# A nanobody against V-type ATP synthase subunit E

The target was subunit E of the V-type ATP synthase from Desulfuromonas, possibly a single domain of that protein.

Target sequence: MEALRRQGEEKTRAVREQAEAEEQKARGEALERLDRLEAEFRERRGRALDEQSGALLGEAAAKMRRVRLEAEHALAERLWSLARDALPRLRGDGYPAAFAGLVGELHPLEWQTVRVNPADRDLAAGHFPGAEIGTDPGIVGGLEAVAPGGKVRVCSTWEKRLERAWDELLPGLFREIRRELEDDDAAAKS

The binder was a nanobody of 124 residues, numbered here sequentially like the target, without an antibody numbering scheme.

Starting sequence: QVQLVESGGGLVQPGGSLRLSCAASGFTFSSYDMAWFRQAPGKEREGVSWLSSRGGSATYVDSVKDRFTISRHNANNTVYLQMNMLKPEDTAIYYCAAVKSSEIIMLEDEYDYWGQGTQVTVSS

Structure prediction before any mutation:
Amino acid sequence: MEALRRQGEEKTRAVREQAEAEEQKARGEALERLDRLEAEFRERRGRALDEQSGALLGEAAAKMRRVRLEAEHALAERLWSLARDALPRLRGDGYPAAFAGLVGELHPLEWQTVRVNPADRDLAAGHFPGAEIGTDPGIVGGLEAVAPGGKVRVCSTWEKRLERAWDELLPGLFREIRRELEDDDAAAKS
Amino acid sequence: QVQLVESGGGLVQPGGSLRLSCAASGFTFSSYDMAWFRQAPGKEREGVSWLSSRGGSATYVDSVKDRFTISRHNANNTVYLQMNMLKPEDTAIYYCAAVKSSEIIMLEDEYDYWGQGTQVTVSS
Repeated sequence: MEALRRQGEEKTRAVREQAEAEEQKARGEALERLDRLEAEFRERRGRALDEQSGALLGEAAAKMRRVRLEAEHALAERLWSLARDALPRLRGDGYPAAFAGLVGELHPLEWQTVRVNPADRDLAAGHFPGAEIGTDPGIVGGLEAVAPGGKVRVCSTWEKRLERAWDELLPGLFREIRRELEDDDAAAKS
Repeated sequence: QVQLVESGGGLVQPGGSLRLSCAASGFTFSSYDMAWFRQAPGKEREGVSWLSSRGGSATYVDSVKDRFTISRHNANNTVYLQMNMLKPEDTAIYYCAAVKSSEIIMLEDEYDYWGQGTQVTVSS
């Protein structure tokens, strides 16, 4: 009787201890799941914030690039206007020689018509005695010429020569402007 | 890839008007002189008009002078040919062309890039 009772009490204690161990294990596993979920949420939130921050910085960089390009374009247009407006100053005492130089660059054709500044009519007539001389006040300097038949046309005006040179000049002008701005900034900080 | 794509051609009555457009891509449009050429049936392709890269200088063949106007919008990479008072003799395929650096401005051999052409027909 007493041995069976002790055996029954030992079995009951063993079942309680096993139930407590299983409850402790289940609680531990639930806490680990919660920790994993918290870590996953924290990582997802961190990635979302990084992506949003990167998108905002990318948008700001693109806007700054657009602003810079617009400013450079406006400066280039202002520089062009200044250069074009300065062309008449090239008509000093050396202009007849400069005109003759342009004539010497032409293909050796019998030019039928020649267009020049109104002030250059007599100068052009001297160089093109067999041609019809027209005038255009829009030609600041140099000439336009048309061969017989109208198929061969040459534009050797100051304005066109500036246009052809502009793409080669402009990058160098921007490098010089940037260099001078950098030198001014360095001097201001020294 | 460089592309020049003409549009605006069609059939028109004598005395009518058309506006041709040429959309450019694949090169720095503002650095190129632009021109229109045309080829009538059974004839050689001929220059019609030329416009400098900044639009400051234009030239026209005598047969279209005072009737045609060339223009460009460098912001849109587009050159135009406004054709007024059209005649049956203007019937041709019209081509857009581009050249970067040439003193000779109406000779087709000087041009670097060409469009496919657009048909203009002037007939009653």

The site on the target joined a strand, running from Arg153 to Ser156, to a helical surface bearing Lys160, Glu163, Arg164 and Asp167. Glu77 and Trp80 lay on another helix nearby. All structures and binding effects described here were predicted by computation, and none was measured.

## The strand and the neighbouring helices

The first candidate, E103T/M106G in CDR3, ranked higher than the starting design and became the running best. The binder's Glu103 had sat near the target's Glu105, an acid beside an acid. Threonine removed that pairing, lay against the target's Ser156 and formed a backbone-to-backbone hydrogen bond with Cys155. Glycine at 106 gave up most of methionine's contact with the target's Arg153, against which the binder's Trp50 now rested. Charge relief and extra room were both plausible reasons, but the edits were not separated.

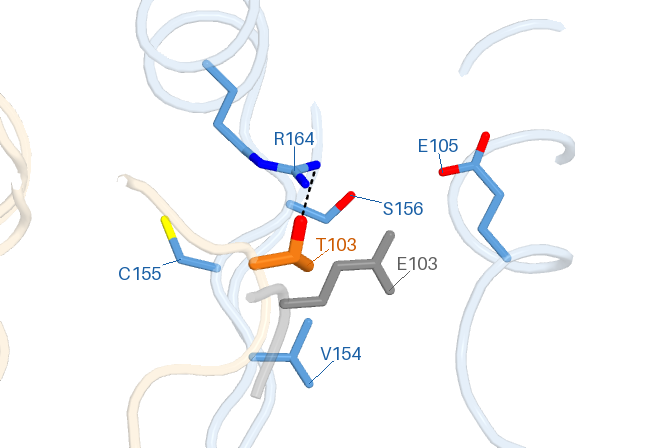
E103T, with the old side chain gray, the new one orange and the target's Glu105, Cys155 and Ser156 blue. The close-ups each come from a single predicted structure, whose polar contacts are dashed; only those that persist from model to model count as bonds in the text.

R54Q/T59P, in CDR2, was predicted to bind much more weakly than the running best. The binder's Arg54 had formed a salt bridge with the target's Glu77 and a backbone hydrogen bond to Glu163. Glutamine still lay against Trp80 and Glu163 but made neither bond. Proline at 59 met the target's Arg153, although its ring may also have strained the binder's backbone.

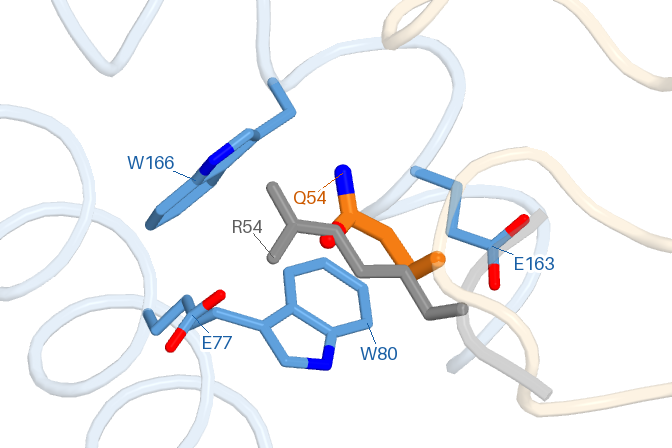
R54Q beside the target's Glu77, Trp80 and Glu163.

T59S alone was expected to help, and it was carried forward. Threonine had only grazed the target's Glu144 and Arg153, whereas serine hydrogen-bonded to Arg153, as did the backbone of the binder's Tyr60. The binder's Ser101 also gained bonds to the target's Lys160 and Glu163. Removing the methyl group may have let the hydroxyl turn toward the arginine.

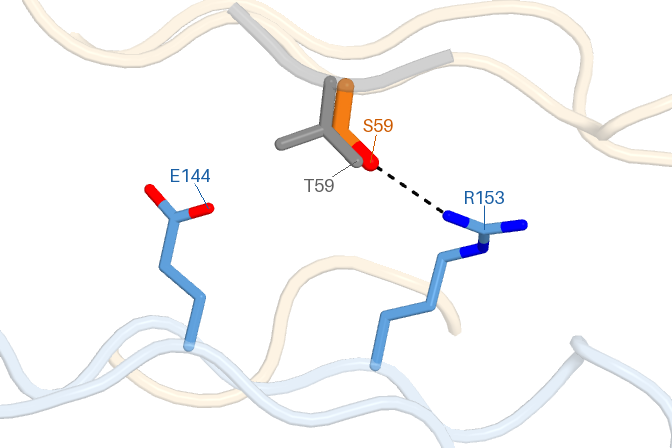
T59S with the target's Glu144 and Arg153.

## Serines facing the helix

S31T/S102F was predicted to diminish binding greatly. Threonine at 31 traded serine's hydrogen bond to the target's Asp167 for simple contact and a backbone bond to Arg164. At 102, a backbone bond to the target's Lys160 gave way to a phenyl ring lying against Lys160, Arg161 and Arg164. The nanobody shifted and lost bonds to Glu144, Lys151 and Glu163, suggesting that the added bulk did not fit the earlier pose.

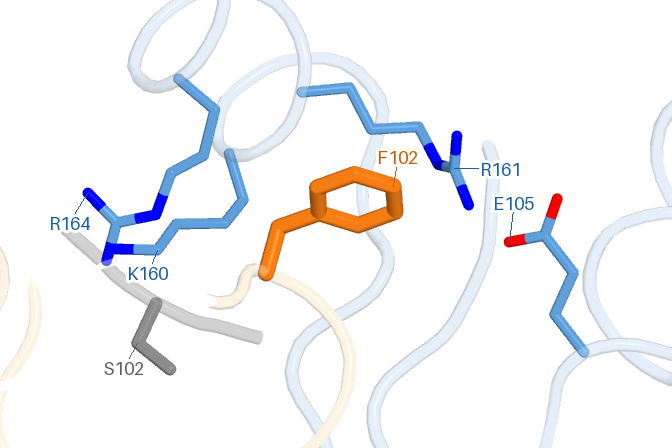
S102F among the target's Lys160, Arg161 and Arg164.

The candidate S53K/G106D ranked far lower than the running best. Where Ser53 had hydrogen-bonded to the target's Glu163, lysine bonded to that residue's backbone and reached Asp167 for a salt bridge. Aspartate at 106 paired with the target's Arg153. However, the binder's Ser31 lost Asp167, its Trp50 left Arg153, and its Lys65 approached the target's similarly charged Arg115. The new ion pairs apparently did not repay these disturbances.

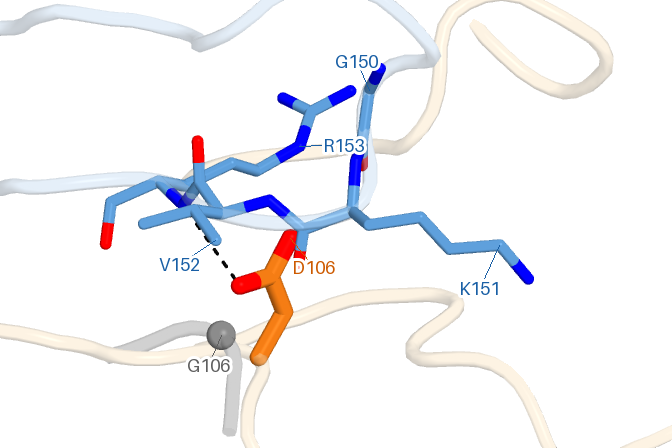
G106D next to the target's Lys151, Val152 and Arg153.

## CDR3 and the residues around Arg153

T103L/I105G was expected to hurt badly. Both positions kept their backbone bonds to the target strand, and leucine touched Cys155, Ser156 and Arg164. Glycine, though, lost isoleucine's packing against Arg153, and the binder's Ser59 and Tyr60 lost their bonds to the same arginine. Backbone pairing therefore seemed insufficient without suitable side chains around it.

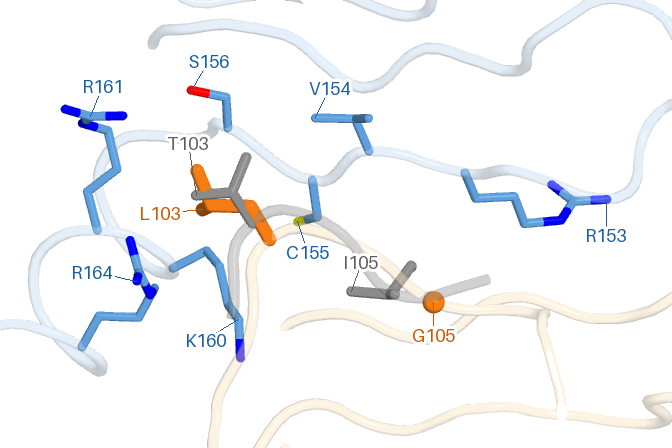
T103L/I105G along the target strand from Arg153 to Ser156.

I104W was predicted to be very harmful. Isoleucine had only brushed the target's Arg153 and Val154, while tryptophan reached His107, Trp111, Val152 and Val154. Meanwhile the binder's Ser101 lost hydrogen bonds to the target's Glu163 and Arg164. The large ring may have gained its contacts by pulling CDR3 out of position on the helix.

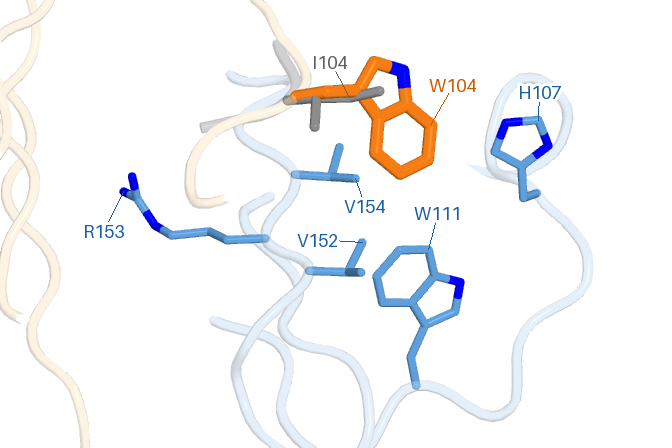
I104W with the target's His107, Trp111, Val152 and Val154.

S53A/S101A was predicted to bind more tightly and became the running best. Both serines had hydrogen-bonded to the target's Glu163, and Ser101 also to Lys160 and Arg164. The alanines simply rested against Glu163, with Ala101 touching Arg164 too, and the binder's Thr103 gained a bond to Arg164. A buried hydroxyl must repay the cost of shedding water, and these may have earned less than a snug methyl group. Neither edit was tried alone.

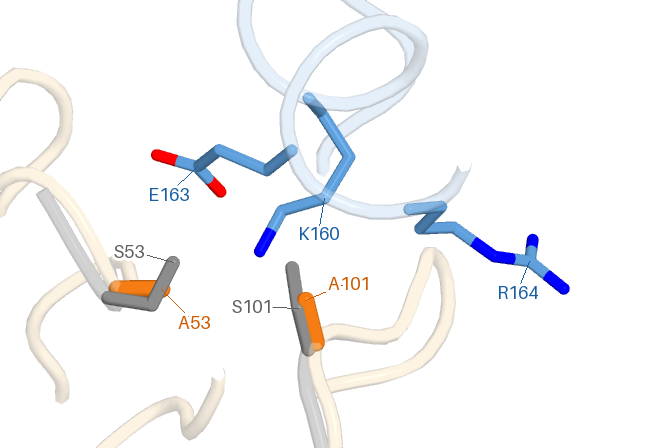
S101A and S53A near the target's Lys160, Glu163 and Arg164.

I105Y was predicted to be harmless, ranking about level with the running best, and was not kept. Tyrosine preserved the backbone bond to the target's Arg153 and the packing on Arg153 and Cys155, and added Val154. The position seemed to accept either large side chain.

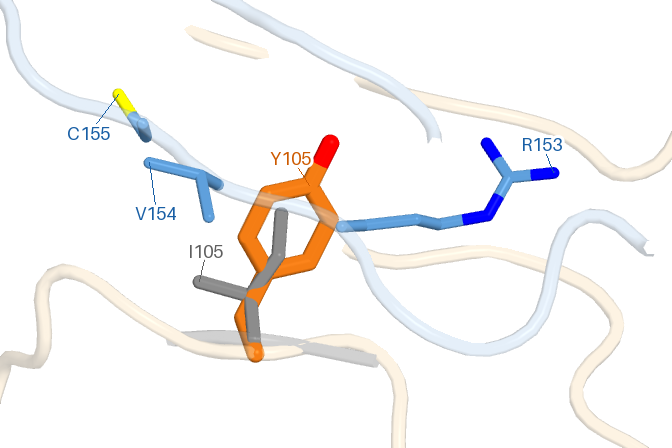
I105Y against the target's Arg153, Val154 and Cys155.

One residue along, G106F was predicted to weaken binding sharply. Glycine had scarcely met the target, but phenylalanine lay on its Arg153. The binder's Trp50 moved from that arginine to Cys155 and Lys160, as it had with aspartate at 106, echoing its placement beside the original methionine. A side chain here probably competed with Trp50 for the same surface.

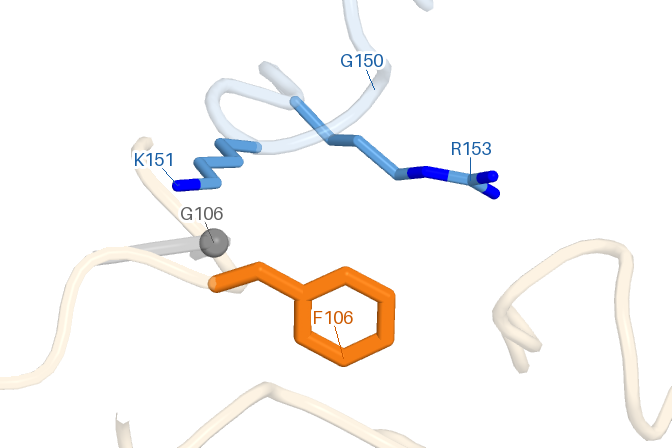
G106F beside the target's Lys151 and Arg153.

## The charged surface around Glu163

G56R/A101D ranked far lower. Glycine at 56 had made little contact, whereas arginine took up the target's Glu77, Trp80 and Glu163, and the binder's Arg54 turned to Asp167. Aspartate at 101 exchanged alanine's packing for a salt bridge and backbone bond to the target's Arg164. The pose shifted, and the binder's Ser31 and Trp50 lost their partners, so the new charges seemed to rearrange the interface more than reinforce it.

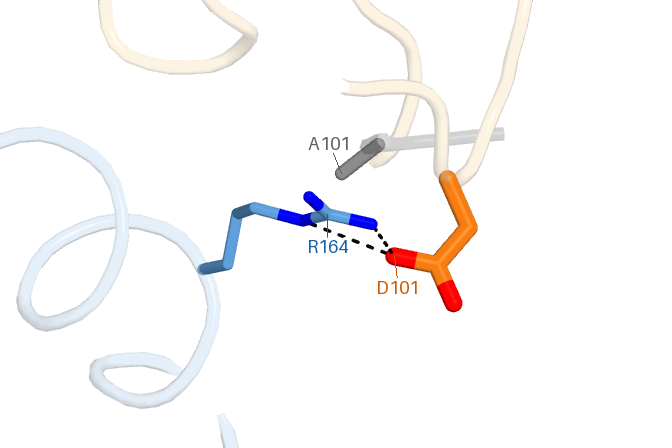
A101D and the target's Arg164, with the old binder laid onto the new pose.

D33R, in CDR1, was expected to hurt severely. Aspartate had formed a salt bridge with the target's Lys160 while sitting close to the acidic Glu163. With arginine, the complex could not be modelled reliably, so no new contacts could be read. Placing a longer, positive side chain by the lysine was a likely cause.

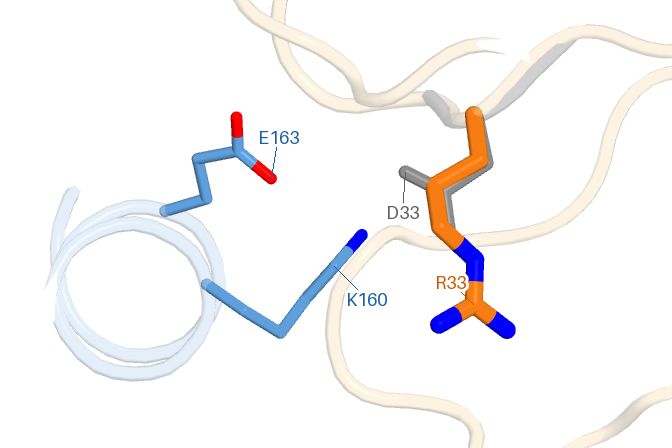
D33R with the target's Lys160 and Glu163, the variant laid onto the earlier design's pose.

S31T, now on its own, was predicted to leave binding about unchanged and was not adopted. Threonine lost the hydrogen bond to the target's Asp167 and hardly touched it, so that bond appeared dispensable. This pointed to phenylalanine as the main problem in S31T/S102F, although the background design had since changed.

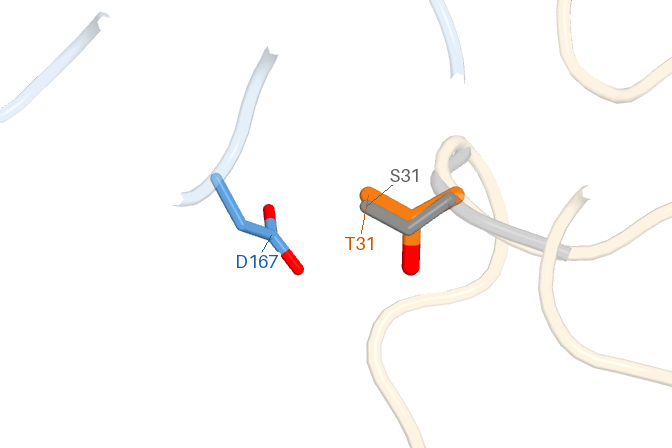
S31T near the target's Asp167.

R54K/K100Y was predicted to bind far more weakly. Lysine at 54 kept the contacts with the target's Trp80 and Glu163 but, despite its charge, made no salt bridge to Glu77, perhaps for lack of reach. Tyrosine at 100 reduced a salt bridge with the target's Asp167 to a hydrogen bond. Either loss could have mattered.

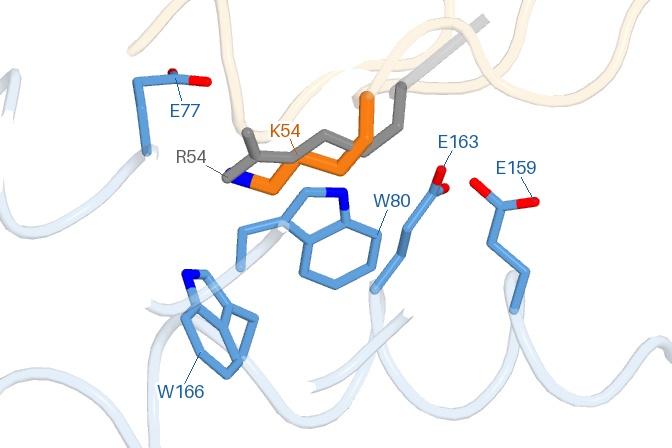
R54K with the target's Glu77, Trp80 and Glu163.

R54M/T103N was also predicted to be strongly harmful. Methionine lay against the target's Trp80, Glu163 and Trp166 but could not pair with Glu77. Asparagine kept threonine's bonds to the target's Cys155 and Arg164 while losing its contact with Ser156. Every replacement of Arg54 had thus lost the Glu77 bridge and fared poorly, though always alongside another edit.

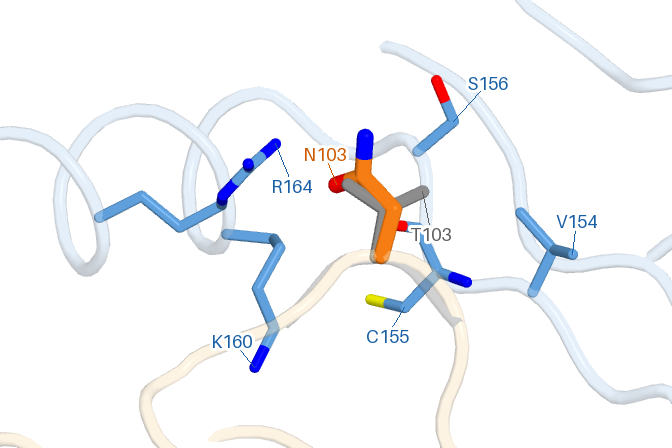
T103N with the target's Cys155, Ser156 and Arg164.

S52D/L107M was expected to diminish binding substantially. Serine at 52 had made little contact, but aspartate put a negative charge next to the target's Glu163, probably repelling it. Methionine at 107 reached the target's His107 and Val152, where leucine had only skimmed the surface. The binder's Trp50, Ser57 and Ser102 also lost contacts, and the two edits' shares remained unresolved.

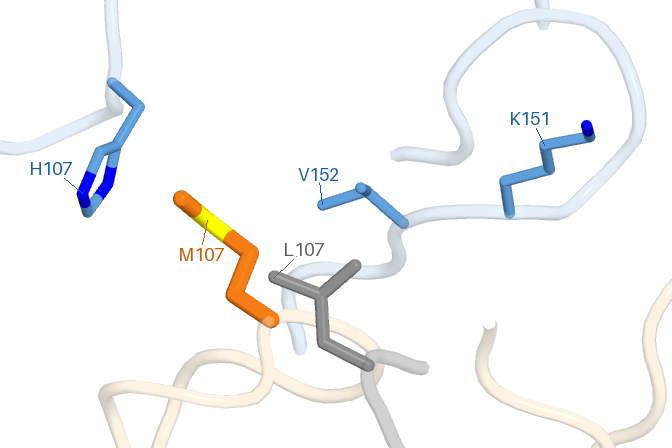
L107M beside the target's His107, Lys151 and Val152.

## The assembled interface

The best design overall carried S53A/T59S/S101A/E103T/M106G. It ranked far higher than the starting design, and its interface was predicted with confidence.

Final sequence: QVQLVESGGGLVQPGGSLRLSCAASGFTFSSYDMAWFRQAPGKEREGVSWLSARGGSASYVDSVKDRFTISRHNANNTVYLQMNMLKPEDTAIYYCAAVKASTIIGLEDEYDYWGQGTQVTVSS

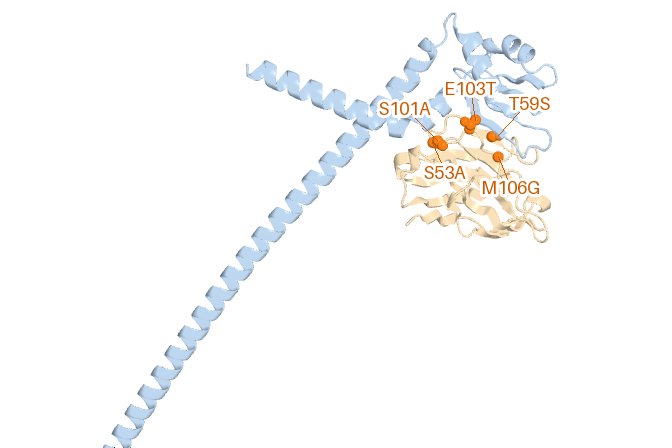
The final complex, with the target pale blue, the binder pale orange and the side chains that differ from the start as orange spheres.

## What the target wants from a binder

Along the target strand, the predictions favored backbone pairing from binder positions 103 and 105 to Cys155 and Arg153. Threonine suited 103, and either isoleucine or tyrosine suited 105. The target's Arg153 was best served by the binder's Trp50, a serine at 59 and the backbone of Tyr60, with glycine at 106 leaving room.

On the helices, the predictions favored an acid at binder position 33 for the target's Lys160, and alanines at 53 and 101 against Glu163. Arginine at 54 for Glu77 and lysine at 100 for Asp167 also appeared worth keeping, on the evidence of paired edits.

They disfavored a positive charge at binder position 33 and large aromatic rings at 104, 106 and probably 102. Less certainly, they disfavored acids at 52 and 103, near the target's glutamates. Added contacts, even salt bridges, were not predicted to pay when they displaced those already holding the strand and helices.